# Fitting a nanobody to a helical site of mixed chemistry

How do you cover a tryptophan and a patch of greasy side chains when charged residues sit right beside them? Nonpolar surface favors close packing, while charges need a partner or access to water. That is the problem posed by this helical site on the pentacotripeptide-repeat region of a PRORP domain-containing protein from Selaginella moellendorffii. All structures and binding effects described here are inferred by computation, not observed.

Target: MPEKNPYSWTLLVYGYAQLGLLERALGVFVAMPEKDLVALTAMMDSYTRNAAFDRAVEIFNEAKLVESPDRACFTSALVACSHWGRVGMGMRVLDSMERDYGLIPGEQHYRCVSDLWARAAERV

Starting nanobody: QVQLQESGGGLVQTGGSLRLSCKASGRTSGIIYMAWSRQAPGKQREFVASIRVRTGNAYYSGSVKGRFTVSRDNAKETVYLQMNDLKPEDSAVYYCAAFQRYSSGGSDVYEFYWGRGTQVTVSS

Predicted starting complex, target first:
Amino acid sequence: MPEKNPYSWTLLVYGYAQLGLLERALGVFVAMPEKDLVALTAMMDSYTRNAAFDRAVEIFNEAKLVESPDRACFTSALVACSHWGRVGMGMRVLDSMERDYGLIPGEQHYRCVSDLWARAAERV
Amino acid sequence: QVQLQESGGGLVQTGGSLRLSCKASGRTSGIIYMAWSRQAPGKQREFVASIRVRTGNAYYSGSVKGRFTVSRDNAKETVYLQMNDLKPEDSAVYYCAAFQRYSSGGSDVYEFYWGRGTQVTVSS
């Protein structure tokens, strides 16, 4: 019986995250029996919008343990690192994207990297 | 330590070409990316192009795509930026950068390095 369809859980997390209801999205997310990349990415983006960048990165690191992150998940991780100002961490995420996951970075990833390079230059 | 030395800047007329060079010296093993950025007076430093050293895969900002080419000569530890069809808005100080990964005590260590820049001026 498809009573607790993983697709339905994912839509709730995504919907609450889009409405800015972080605690409700988190409550659903924690209760999910199996988390998928859409739900993980939605939580990362929600944390980033609420300036909880450390928690966004924690979700990303957990995603790597249970799923294989896709390009969108890496974009969300790089956006979090960029807004957080964590230049070294962002560049390590980019290195891992290609080295560990075989994903070729795209334009949105390099836009985040452009900001990170600029911030690194300011620290000189 | 890695040291970066840019050269090849100068004055050129609109529609002209220049080739910038960036020579890396010191402990250069483990450089995984090299990049070019630029800074015009009163503006933020902006990403121009990058190259993944191992593969030669290159990435360009939208403003230079199709006009600029980044390349690397591994034997000389040198990265080039070929700039064609130059425009006054390309006038800036151009900076070379490198991102290095190396092992220390069983852990990866990541470092940024920046050159001093070379001036490019494009006249009407």

Numbering runs sequentially along each chain, not by an antibody scheme. Mutations always refer to the binder, and each mutant is built on and compared with the incumbent, the best design so far.

## R52E

R52, in CDR2, forms salt bridges with the target's D95 and E98. Reversing its charge leaves the ranking about level, so the starting design stays. E52 loses those bridges and sits near the like charge of target E98. The binder's Y33 and R101 gain packing, which may compensate.

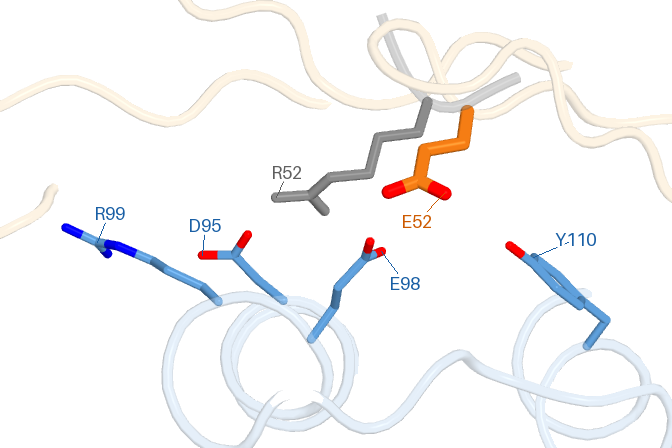
R52E near target D95, E98 and R99, with the old side chain in gray, the new one in orange and target residues in blue. Dashes in these pictures mark polar contacts in a single prediction; the description keeps to bonds found in a majority of the models.

## Y59F

CDR2's Y59 rests against target E107 and Y110. Without its hydroxyl, the design scores much the same and is not kept. F59 lies against target Y110, R111 and S114, suggesting that the ring matters more than the hydroxyl.

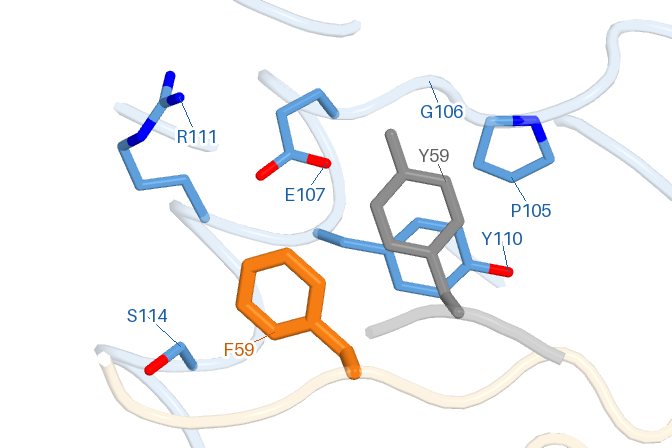
Y59F beside target E107, Y110, R111 and S114.

## R54S

R54, also in CDR2, has no lasting contact with the target. The serine mutant comes out ahead in the prediction and becomes the incumbent. S54 makes no steady contact either, and although the binder's R101 now packs against target D95, the contacts offer no clear explanation.

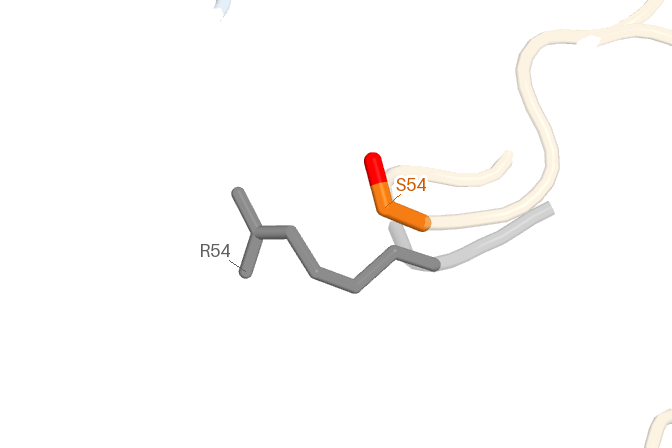
R54S, with no target residue close enough to draw.

## Y33L and F99L

Y33 in CDR1 touches target M91 and L94, while F99 in CDR3 touches target M91 and W117. With leucine at both positions, the mutant is expected to be a far weaker binder and is dropped. The model can no longer place it reliably. Leucine is hydrophobic but smaller and not flat, so the patch may need at least one of these rings.

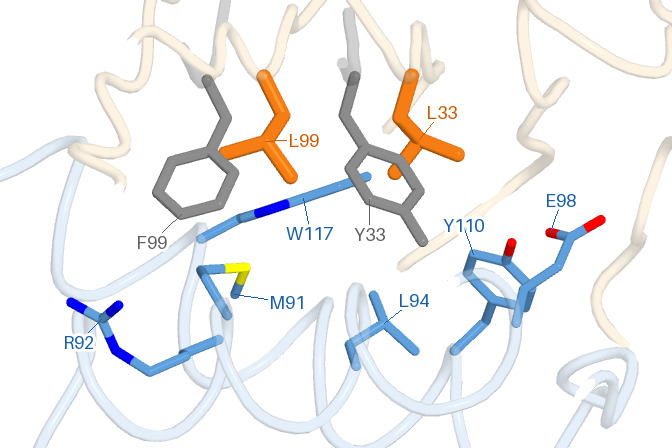
Y33L and F99L with target residues including M91, L94 and W117.

## N57V

N57, in CDR2, only grazes target I104. Valine makes no real difference to the score, and the incumbent stands. V57 packs against target Y110 and small contacts appear elsewhere, but extra contact does not guarantee a better prediction.

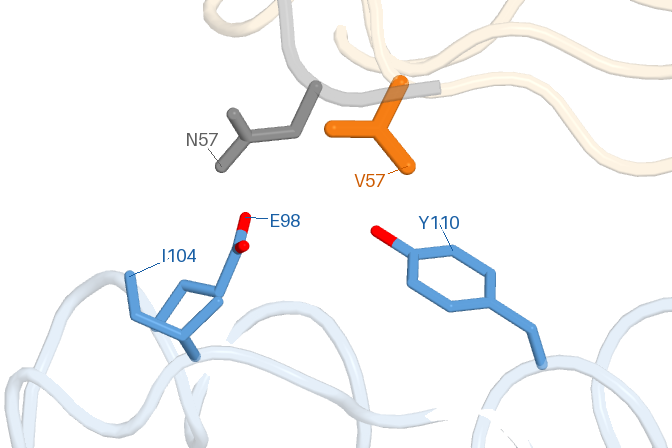
N57V near target E98, I104 and Y110.

## S50T and Y59W

In CDR2, S50 brushes target Y110, V113 and W117, and Y59 leans on target E107 and Y110. Together these mutations are expected to enhance affinity, and both are carried forward.

T50 packs against target W117 and hydrogen-bonds to it. W59 keeps the tyrosine's partners and adds a hydrogen bond to the backbone of target Y110. Threonine offers a hydroxyl with extra nonpolar bulk, and tryptophan a broad ring with a donor NH. Either could account for the gain.

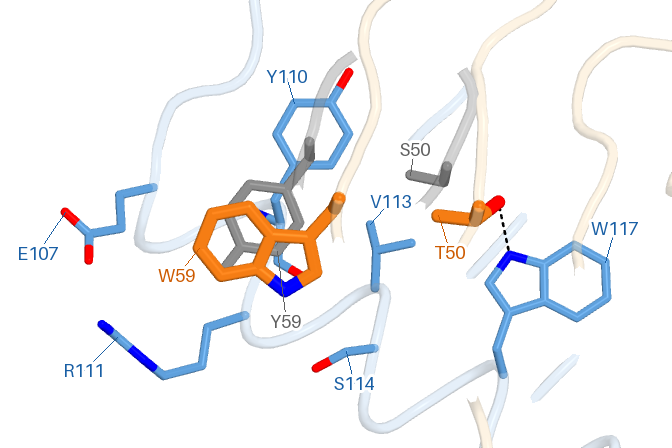
S50T and Y59W with target residues including E107, Y110 and W117.

## T50K and F112I

T50 holds target W117, and CDR3's F112 sits among target V87, M91, W117 and A120. This mutant ranks far lower and is discarded. No trustworthy binding mode emerges. A long, charged lysine may fit poorly against the tryptophan, and isoleucine cannot reproduce a phenyl ring's shape, but their effects cannot be separated.

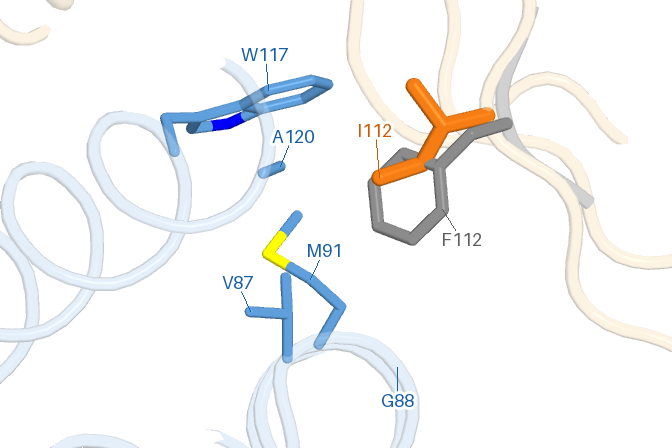
F112I, overlaid on the earlier design's pose, with target V87, M91, W117 and A120.

## W59F and F112S

W59 packs on target E107 and Y110 and bonds to the latter's backbone, while F112 covers the nonpolar patch around target M91 and W117. Shrinking both gives a near tie, leaving the incumbent in place.

F59 retains ring packing, but S112 merely skims target V87, and the binder's A35 and A97 lose touch with target W117. New contacts, including a hydrogen bond from binder Y33 to target Y110, may offset the losses.

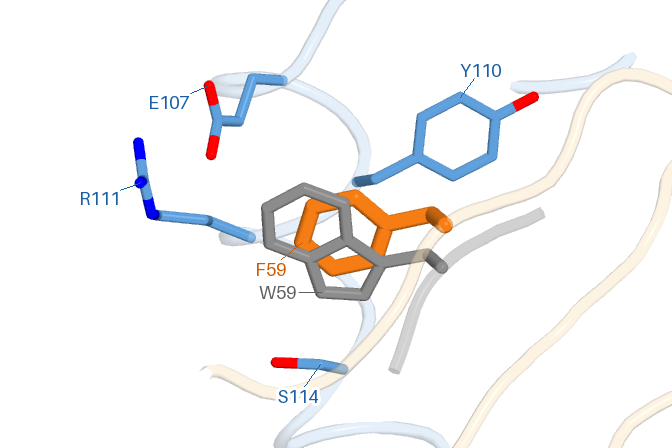
W59F beside target E107, Y110, R111 and S114.

## T50I and R52N

T50 hydrogen-bonds to target W117, and R52 pairs with target D95 and E98. The double mutant is inferior by the score and is set aside. I50 packs on target Y110 and W117 but has no hydroxyl, while N52 trades the salt bridges for a hydrogen bond to target E98. Since R52E was tolerated, the change at position 50 is the likelier cause, though it is not isolated.

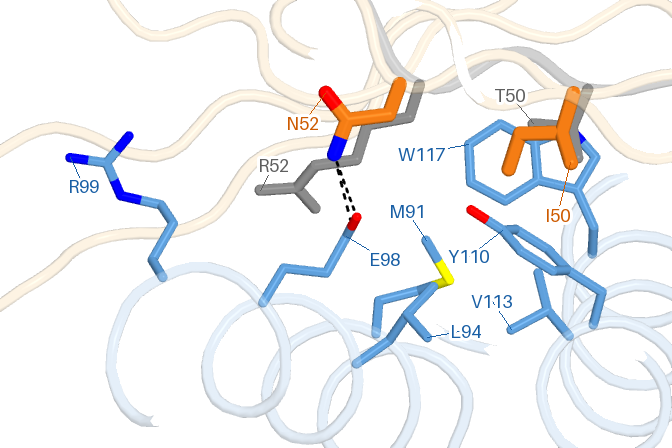
T50I and R52N with target residues including E98, Y110 and W117.

## T50N and T55D

T50 sits against target W117, whereas T55, also in CDR2, has no consistent partner. This pair is expected to reduce affinity sharply, and neither mutation is kept.

N50 still touches the tryptophan but loses the hydrogen bond. D55 makes no steady contact, and the binder's R52 loses its salt bridge to target D95. The missing hydrogen bond may be responsible, or the added negative charge may disturb a loop that faces acidic residues.

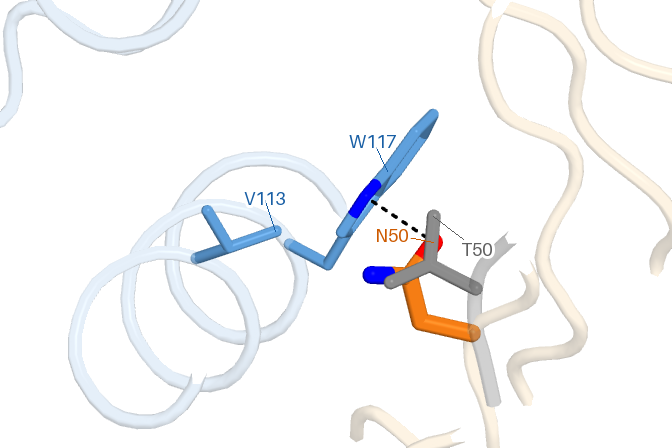
T50N next to target V113 and W117.

## Y33Q and W59Y

Y33 covers target M91 and L94, and W59 lies along target E107 and Y110. The prediction scarcely moves, so the incumbent remains. Q33 packs on target M91 and W117, while Y59 spreads to target R111 and S114. Position 33 can evidently do without a ring here, which casts suspicion on F99L in the earlier leucine pair.

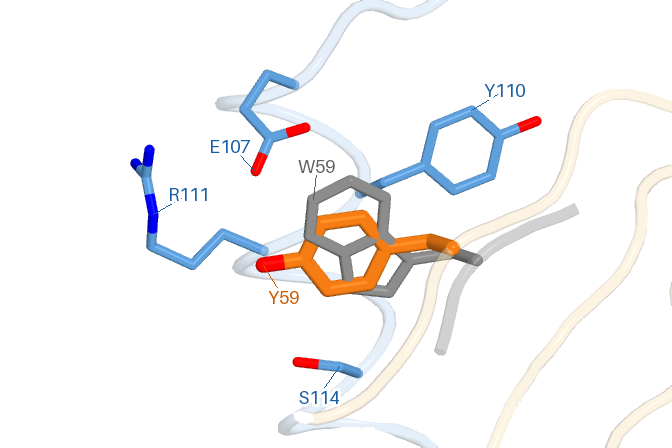
W59Y alongside target E107, Y110, R111 and S114.

## S107V

The binder's S107, in CDR3, makes no sustained contact. The valine mutant ranks about equally and is not adopted. V107 also stays clear of the target, so its added hydrophobic surface probably has nothing there to cover.

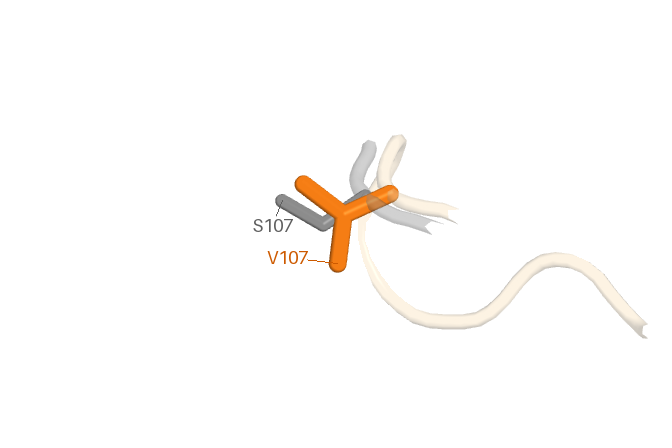
S107V, with no target residue within drawing range.

## F112N

F112 packs among target V87, M91, W117 and A120. Replacing it with asparagine puts the design behind in the prediction, and phenylalanine stays. N112 retains only a glancing contact with target A120. Lost nonpolar packing is a plausible cause, although the tie with serine alongside W59F shows that the ring is not always required.

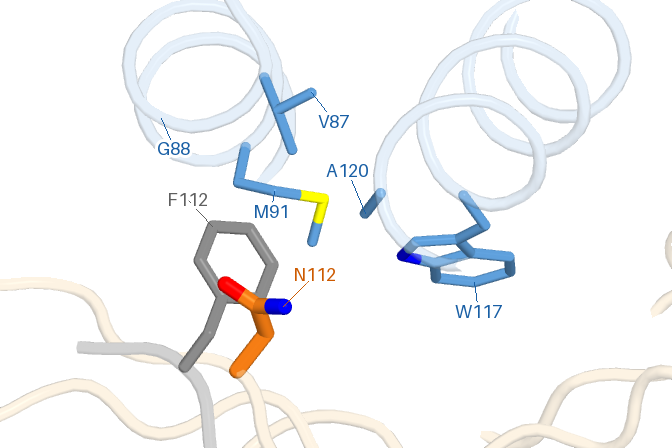
F112N with target V87, G88, M91, W117 and A120.

## T55S and W59Y

T55 has no regular target partner, while W59 contacts target E107 and Y110. The score is essentially unchanged, as is the incumbent. S55 just reaches target E98. Y59 keeps the ring packing and hydrogen-bonds to target E107, perhaps replacing the tryptophan's backbone bond.

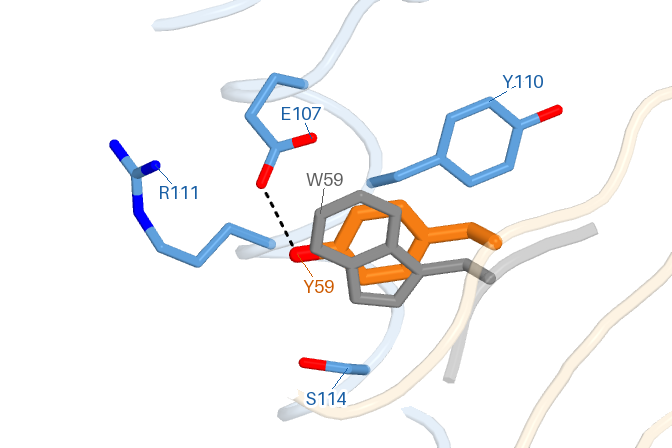
W59Y near target E107, Y110, R111 and S114.

## I32L and W59Y

I32, in CDR1, leans on target D95, and W59 on target E107 and Y110. This mutant draws level with the incumbent without displacing it. L32 keeps the same partner, and Y59 again packs across target E107, Y110, R111 and S114. These repeated ties suggest, indirectly, that T50 supplied much of the earlier paired gain.

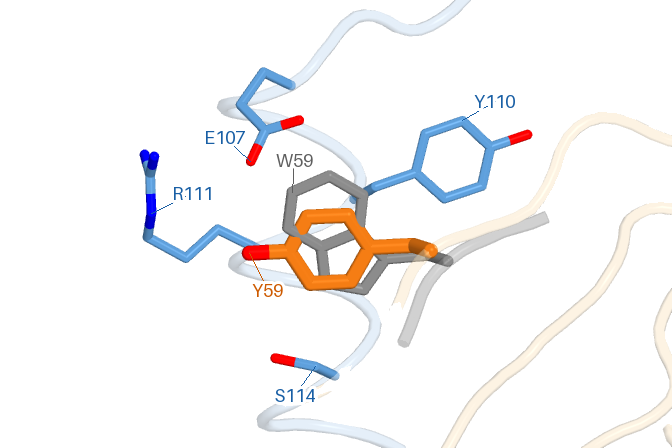
W59Y shown with target E107, Y110, R111 and S114.

## Y110K

In the incumbent, the binder's own Y110, in CDR3, packs against target R92 and hydrogen-bonds to target R99. The lysine mutant is expected to be a stronger binder and takes over.

K110 has no steady target contact, but its neighbor E111 now forms a salt bridge with target R92. Binder Y33 gains packing on target D95, and binder R101 stops packing against the like-charged target R99. The benefit may therefore come from letting the loop settle differently.

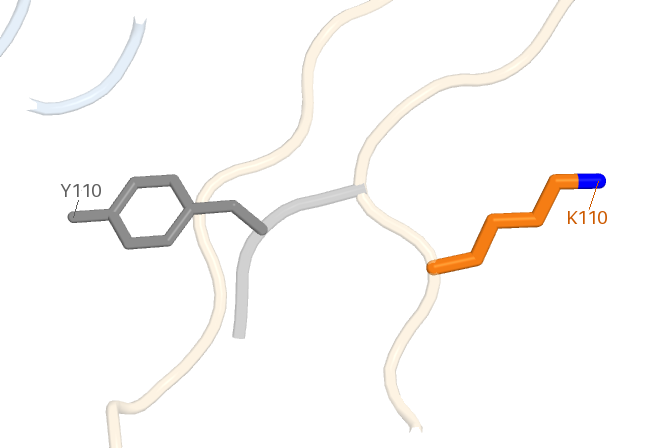
Y110K, with the old binder overlaid on the new pose and no target residue near enough to draw.

## The resulting design

The best design carries S50T, R54S, Y59W and Y110K. It ranks far higher than the start, and its interface is predicted with confidence.

Final nanobody: QVQLQESGGGLVQTGGSLRLSCKASGRTSGIIYMAWSRQAPGKQREFVATIRVSTGNAWYSGSVKGRFTVSRDNAKETVYLQMNDLKPEDSAVYYCAAFQRYSSGGSDVKEFYWGRGTQVTVSS

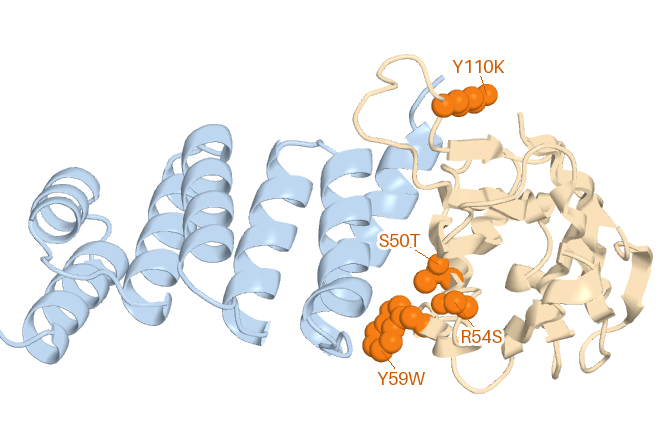
The final complex, with the target in pale blue, the binder in pale orange and side chains that differ from the start as orange spheres.

## What this target wants

The predictions favor a binder that surrounds target W117 and covers nearby M91. The binder's F47, F99, F112 and W114 supply aromatic packing, with small A35 and A97 alongside, though most of these positions were never varied. Threonine is favored at binder position 50, where it can hydrogen-bond to the tryptophan. Position 59 appears content with any of the aromatic rings tried against target E107 and Y110, and position 33 tolerates glutamine.

Around that core, binder R52 and R101 pair with the target's acidic patch at D95 and E98, and binder E111 pairs with target R92, although the R52 bridges appear dispensable. The predictions also prefer serine at binder position 54 and lysine at 110, neither in steady contact with the target.

They argue against asparagine at binder position 112 and against swapping both Y33 and F99 for leucine. Replacing T50 with lysine, isoleucine or asparagine also looks risky: each such mutant ranks lower, though each carries a second mutation that may share the blame.